Our target is a HEPN domain-containing protein from an Acidimicrobiaceae bacterium.

Target sequence: MEVEEGMNENTGDAGAPGGTGAPESPSNGAEAAFVDARVMHAMALERLDAADIRDAAEKAWCATKRATDGLIIARTGQEPKKSPDTTRLLRQLSFEDPHVRPLSHLYSTARDHLHGDCFYSGLCEPVEETLRLIRETGDYIAEAERLATRRAG

Starting minibinder: MTFEEFMKELEEKLEEIAKDPKNKKELFEAVNEFEDAWNFTSAEQRRFDELVGEFYERMAAAQ

Here is the predicted structure of the unmutated complex.
């Protein structure tokens, strides 16, 4: 998996890996993004087992971002190119579909706490909250995938 | 300009847009434009997101 995002360190939108290549169709691109997300989450849990909480937090954030990309691709056909694109398209999707709004809140929490506070700044306290967010990233991915396959209800 | 002045300008713009709940395109464009215009700290980004989220929810509910 390659990382290609350029980022501003203080915005909380930096550092997420890019896509794995050019997908052949929107459904292939969405599926690839969800596969990436699950791989990243598995890596996060591995880093957590190795007591590397900062790296675990970053991997969980990457998983969250890629699952969000999958949802966006599936619902809109647009592939986000950089992390700010993911954030903005998620806001627009959550405006149009209230079922997406809880994910938008969780996305912001992951970006701000896991990526910004814990990974970049080393501020991972309360540790119990950080651990919970990392472990619950699987639930985020599953819900994003559920919403991606249910266009109108 | 200060961050507080930036946020006041943002809020004033969004209040004008929200006068008509159907102005969703204008909402998206204004939020993106303001977001591009500022180099946020993490704390500033959280405040920006909170205010923007309030307007998004308000206007979406009025659809």
């Amino acid at each position: 998996m390659e990382v290609e995002e350029g980022m501003n360190e203080n915005t909380g939108d930096a550092g997420a890996p890019g896509g794995t290549g050019a997908p052949e169709s929107p459904s292939n691109g969405a599926e690839a993004a969800f596969v990436d997300a699950r791989v990243m989450h598995a890596m996060a849990l591995e880093r957590l087992d190795a007591a590397d909480i900062r790296d675990a937090a970053e991997k969980a954030w990457c998983a969250t971002k890629r699952a969000t990309d999958g949802l966006i691709i599936a619902r809109t056909g647009q592939e986000p190119k950089k992390s700010p694109d993911t954030t903005r398209l998620l806001r627009q999707l959550s405006f149009e579909d209230p079922h997406v709004r809880p994910l938008s809140h969780l996305y912001s929490t992951a970006r701000d706490h896991l990526h910004g506070d814990c990974f970049y700044s080393g501020l991972c306290e309360p540790v119990e909250e950080t651990l919970r967010l990392i472990r619950e990233t699987g639930d985020y991915i599953a819900e994003a995938e559920r919403l991606a396959t249910r266009r109108a209800g | 300009m200060t961050f507080e002045e930036f946020m006041k300008e943002l809020e004033e713009k969004l209040e004008e847009i929200a006068k008509d709940p159907k102005n969703k395109k204008e909402l998206f464009e204004a939020v993106n434009e303001f977001e591009d215009a500022w180099n946020f700290t993490s704390a500033e980004q959280r405040r920006f997101d909170e205010l923007v989220g309030e307007f998004y929810e308000r206007m979406a509910a009025a659809q």

Every structure and binding effect here comes from computation, and none has been measured.

We begin with Leu27Ile in the binder, and the predicted verdict is detrimental. Leu27 rests against the target's Phe95, whereas isoleucine makes no lasting contact, and the binder's Ala60 and Gln63 lose that ring too. Both side chains are hydrophobic, so shape probably matters. The starting design remains the current lead.

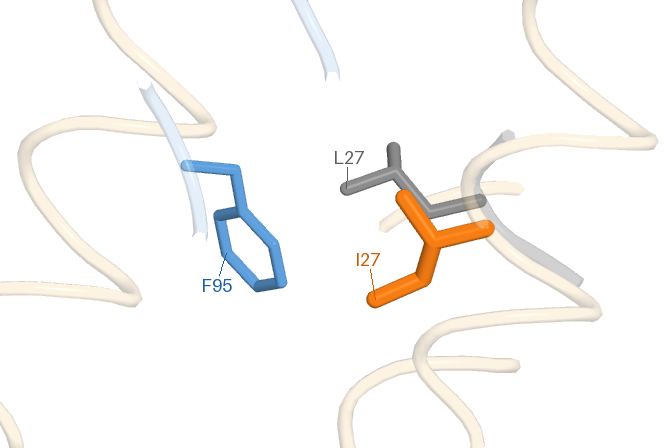
Leu27Ile beside target Phe95, with the old side chain gray, the new one orange and the target's residues blue. These views use one predicted model apiece and draw its polar contacts as dashes; the text goes by what most predictions agree on, which may be fewer bonds.

All told, the Phe28Ala/Asp36Ser/Tyr56His variant is predicted to bind far more weakly. In the lead, Phe28 lies against the target's Gln92 and Phe95, Tyr56 against its Arg91 and Phe95, and Asp36 forms a salt bridge with its Arg88. Shrinking two aromatics and removing a charge leaves no reliable pose, though we cannot divide the blame.

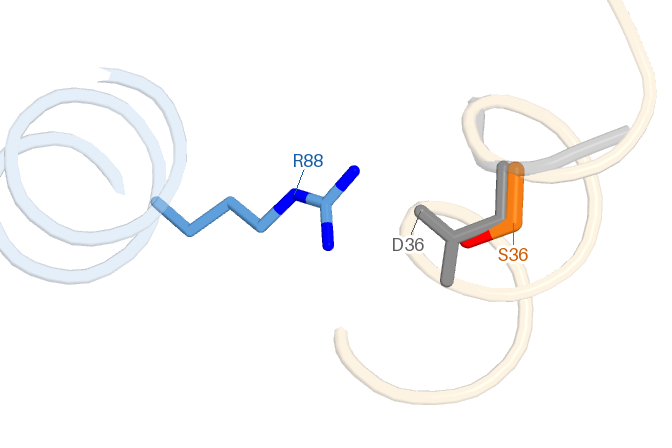
Asp36Ser near target Arg88, laid onto the lead's pose.

Leu27Ile/Ala60Ser/Gln63Trp renders the modelled binder much less sticky. All three original residues touch the target's Phe95, and the variant cannot be placed with confidence. Leu27Ile is already unfavorable alone, and a polar serine or bulky tryptophan may add to the trouble.

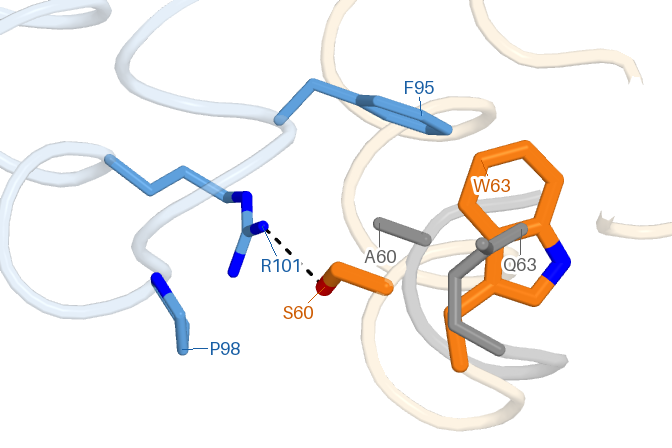
Ala60Ser and Gln63Trp with target Phe95, Pro98 and Arg101.

Predicted affinity following Phe28Asn turns out far lower. This single replacement is enough to make the binding mode uncertain. A small polar amide presumably cannot cover the target's Phe95 and Gln92 as a broad aromatic ring does.

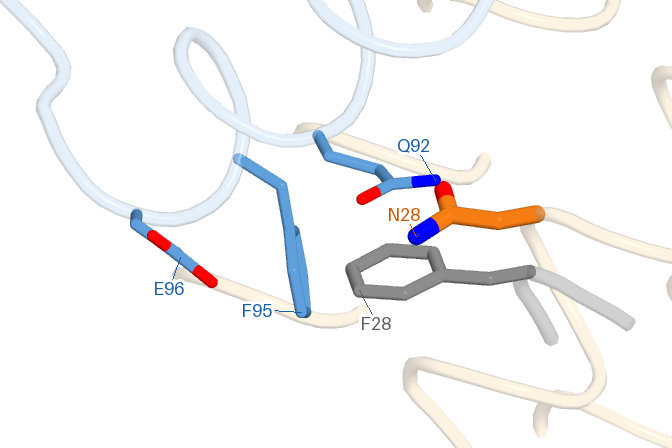
Phe28Asn with target Gln92, Phe95 and Glu96.

Against the current lead, Ala60Met is predicted to make a much poorer binder. Alanine's methyl group meets the target's Phe95, while methionine yields no dependable complex. The long side chain may fit badly in these surroundings, but we have no contacts to confirm it.

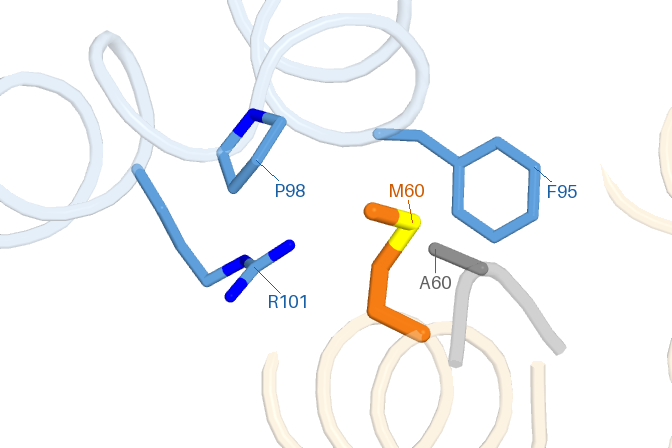
Ala60Met with target Phe95, Pro98 and Arg101.

With Gln45Asn present, the binder's hold is expected to tighten. Glutamine only grazes the target's Arg91 and Arg111, and asparagine only grazes its Arg111 and Asp112. The clearer change is nearby, where the binder's Ser42 now packs against target Asp112 and hydrogen bonds to that residue's backbone and to Asp117. The shorter amide may let this end of the third helix settle closer. This variant becomes the current lead.

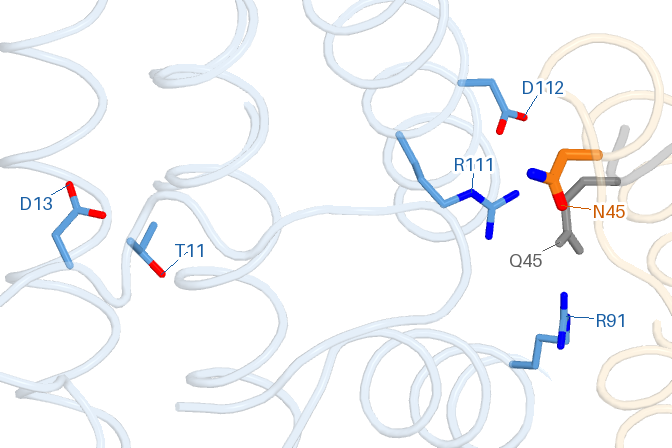
Gln45Asn with target Thr11, Asp13, Arg91, Arg111 and Asp112.

For Phe28Leu/Asn45Gln/Met59Tyr, the computed verdict is strongly detrimental. The variant undoes the gain at position 45 and alters two binder residues that touch the target's Phe95. No trustworthy pose emerges. Leucine may be too small a substitute for Phe28, but that replacement is not isolated.

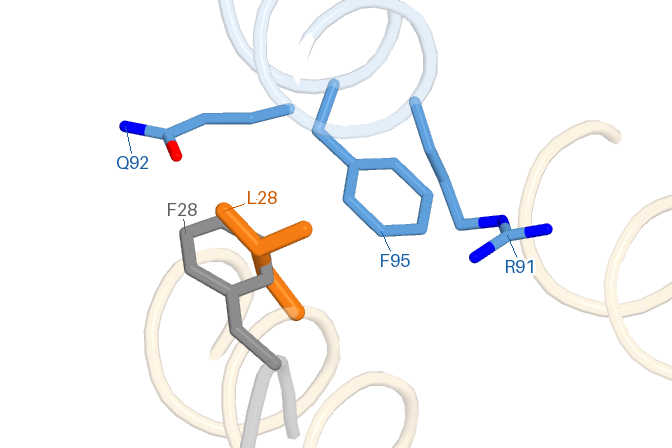
Phe28Leu with target Arg91, Gln92 and Phe95.

Overall, Phe48Leu/Asp49Glu/Glu57Asp binds far more weakly in the prediction. In the lead, Asp49 forms salt bridges with the target's Arg91 and Arg111 and a hydrogen bond with its Ser108. Glu57 leans on target Arg101, and Phe48 just brushes target Arg91. The charges are preserved, yet the pose becomes unreliable, which suggests that reach or packing matters too.

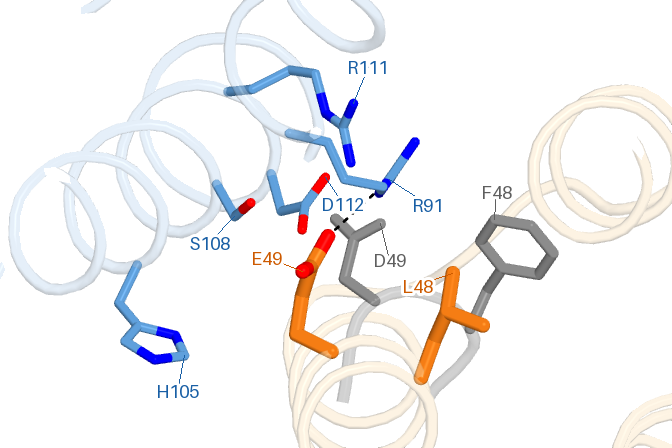
Asp49Glu and Phe48Leu with target Arg91, His105, Ser108, Arg111 and Asp112.

Arg46Lys/Tyr56Leu/Glu57Ala leaves the binder much less sticky, as modelled. The lead's Arg46 lies along the target's Asp112 and pairs with its Asp117, and lysine keeps the charge without the flat guanidinium group. The other replacements trim side chains touching target Arg91, Phe95 and Arg101. With no credible complex, any of them could be responsible.

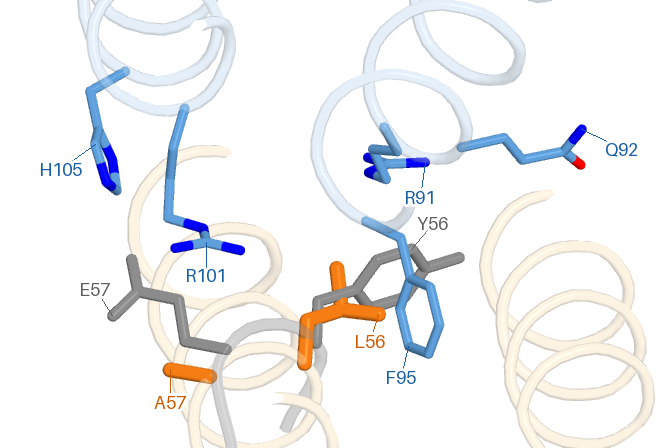
Tyr56Leu and Glu57Ala, laid onto the lead's pose, with target Arg91, Gln92, Phe95, Arg101 and His105.

After Leu10Phe/Lys24Glu, computed affinity is far lower. Binder position 10 has no stable target contact either way. Glu24 still touches the target's Phe95, but the lysine's salt bridge to target Glu96 is gone, and the binder's Leu27 and Gln63 slip off Phe95. Placing one acid near another is the likely cost.

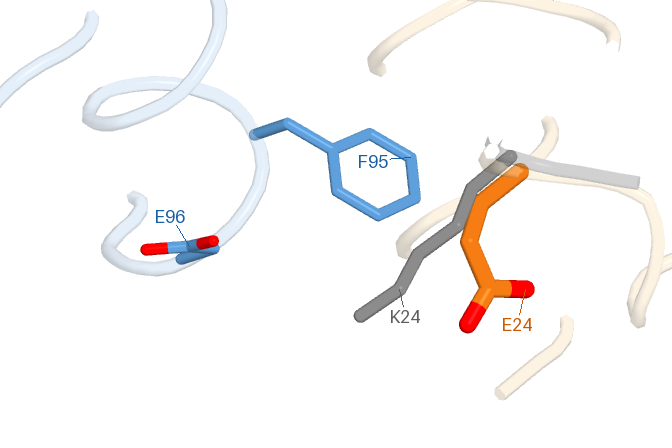
Lys24Glu with target Phe95 and Glu96.

Compared with the current lead, Asn39Lys/Asp49Glu is predicted to give a poorer binder. Position 39, in a binder loop, stays clear of the target. Glu49 keeps both arginine salt bridges and is no longer close to the like-charged target Asp112, but it loses the hydrogen bond to target Ser108. The binder's Ser42 also loses its contacts. The longer acid may hold the helix away, although the lysine could contribute.

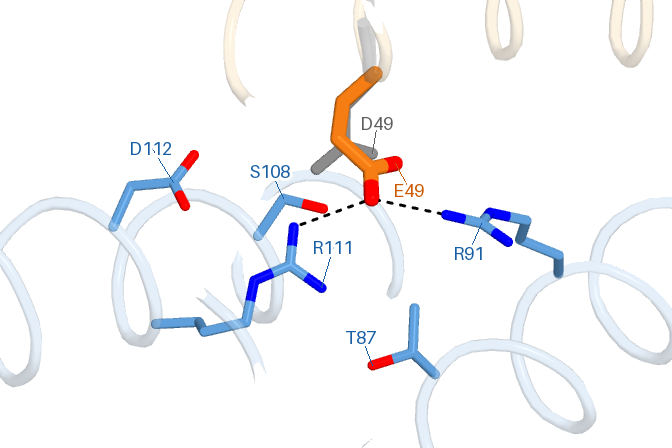
Asp49Glu with target Thr87, Arg91, Ser108, Arg111 and Asp112.

Given Glu35Phe/Arg46Ile/Asp49Glu, the modelled hold loosens sharply. Hydrophobic side chains replace Glu35, which pairs with the target's Arg91, and Arg46, which pairs with its Asp117. Neither can form a salt bridge, which plausibly explains why no convincing pose is found.

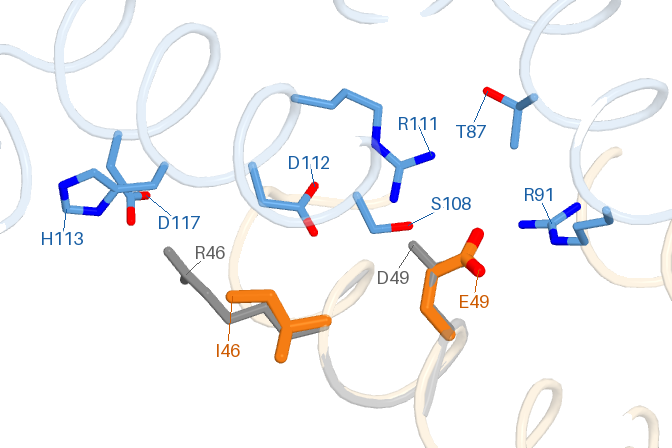
Asp49Glu and Arg46Ile, laid onto the lead's pose, with target Thr87, Arg91, Ser108, Arg111, Asp112, His113 and Asp117.

Next comes Lys24Glu/Ala60Ile, and the predicted verdict is strongly detrimental. The variant again reverses the charge facing the target's Glu96 while enlarging a neighbor of its Phe95. The binder's placement is uncertain, and this pairing cannot separate the two effects.

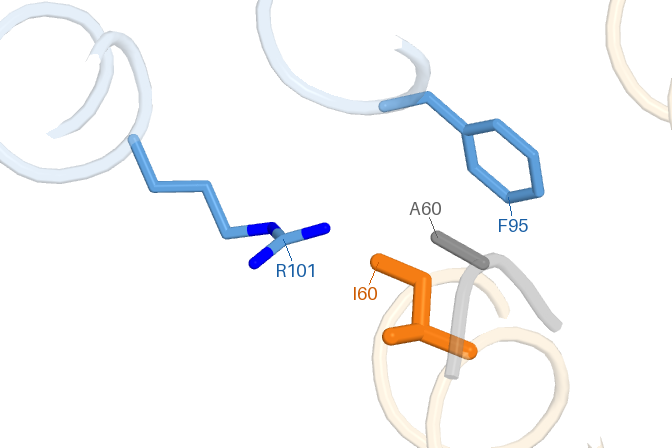
Ala60Ile with target Phe95 and Arg101.

Ala60Ile on its own is predicted to bind far more weakly. So even with Lys24 intact, exchanging the methyl group beside target Phe95 for a branched side chain costs the binder a well-defined pose. Crowding among the lead's present side chains is one possible reason.

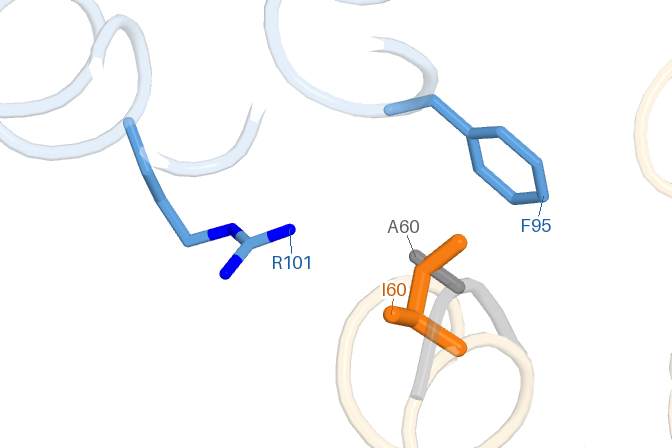
Ala60Ile, laid onto the lead's pose, with target Phe95 and Arg101.

Gly53Phe/Met59Leu makes the modelled binder much stickier. Gly53 has no persistent target contact, whereas phenylalanine packs against the target's Ser104, His105 and Ser108. Leu59 keeps methionine's contact with target Phe95. The newly covered surface is the likeliest source of the gain, and both replacements also favor a helix, though neither is tested alone. We carry both forward as the current lead.

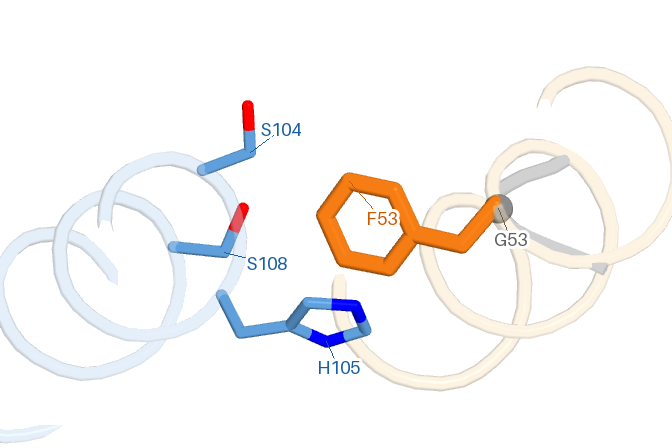
Gly53Phe with target Ser104, His105 and Ser108.

Predicted affinity following Leu10Phe/Tyr56Met/Ala60Ile turns out higher. Phe10 stays off the interface, Met56 keeps tyrosine's contacts with the target's Arg91 and Phe95, and Ile60 reaches target Arg101 as well as Phe95. The binder's Phe28 and Val31 gain packing against target Arg91, while its Glu57 loses Arg101 and a hydrogen bond to His105, and its Gln63 leaves Phe95. Why is Ile60 now accommodated? Perhaps flexible Met56, or the earlier replacements at 53 and 59, make room. All three replacements are kept.

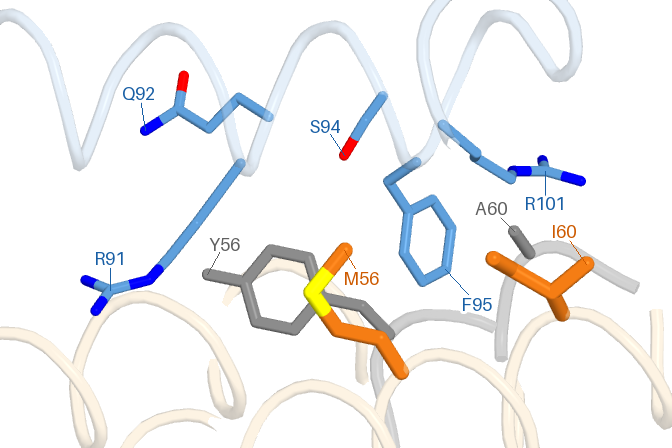
Tyr56Met and Ala60Ile with target Arg91, Gln92, Ser94, Phe95 and Arg101.

That variant is the best overall. It carries Leu10Phe/Gln45Asn/Gly53Phe/Tyr56Met/Met59Leu/Ala60Ile, has a confidently modelled interface, and is predicted to bind far better than the start.

Final sequence: MTFEEFMKEFEEKLEEIAKDPKNKKELFEAVNEFEDAWNFTSAENRRFDELVFEFMERLIAAQ

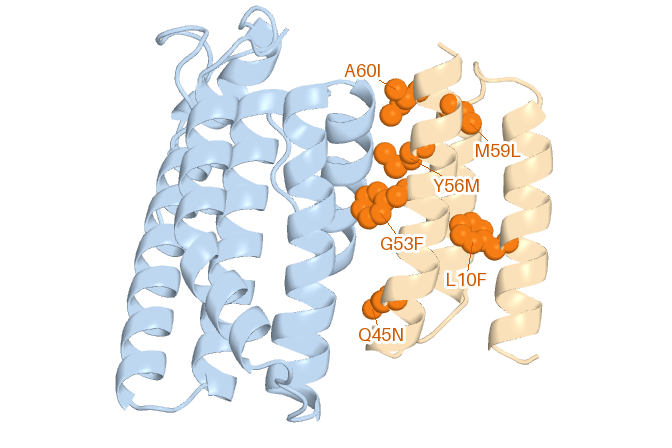
The final complex, with the target pale blue, the binder pale orange and side chains that differ from the start as orange spheres.

So what does this target want? The predictions favor a fitted hydrophobic surround for its Phe95, supplied by the binder's Phe28, Met56, Leu59 and Ile60, and an aromatic ring at binder position 53 against target Ser104, His105 and Ser108. They also favor complementary charges: the binder's Glu35, Asp36 and Asp49 facing target Arg88, Arg91 and Arg111, its Lys24 facing Glu96, and its Arg46 facing Asp117. A short amide at binder position 45 is preferred, apparently helping neighboring Ser42 reach the target's Asp112 and Asp117.

The predictions argue against a small polar residue at binder position 28 and isoleucine at 27. Variants that lengthen Asp49, make position 24 acidic or strip away salt bridges also fare poorly, though always alongside other replacements. Position 60 depends on context: enlarging it alone is disfavored, while isoleucine belongs to the best design once its neighbors have changed.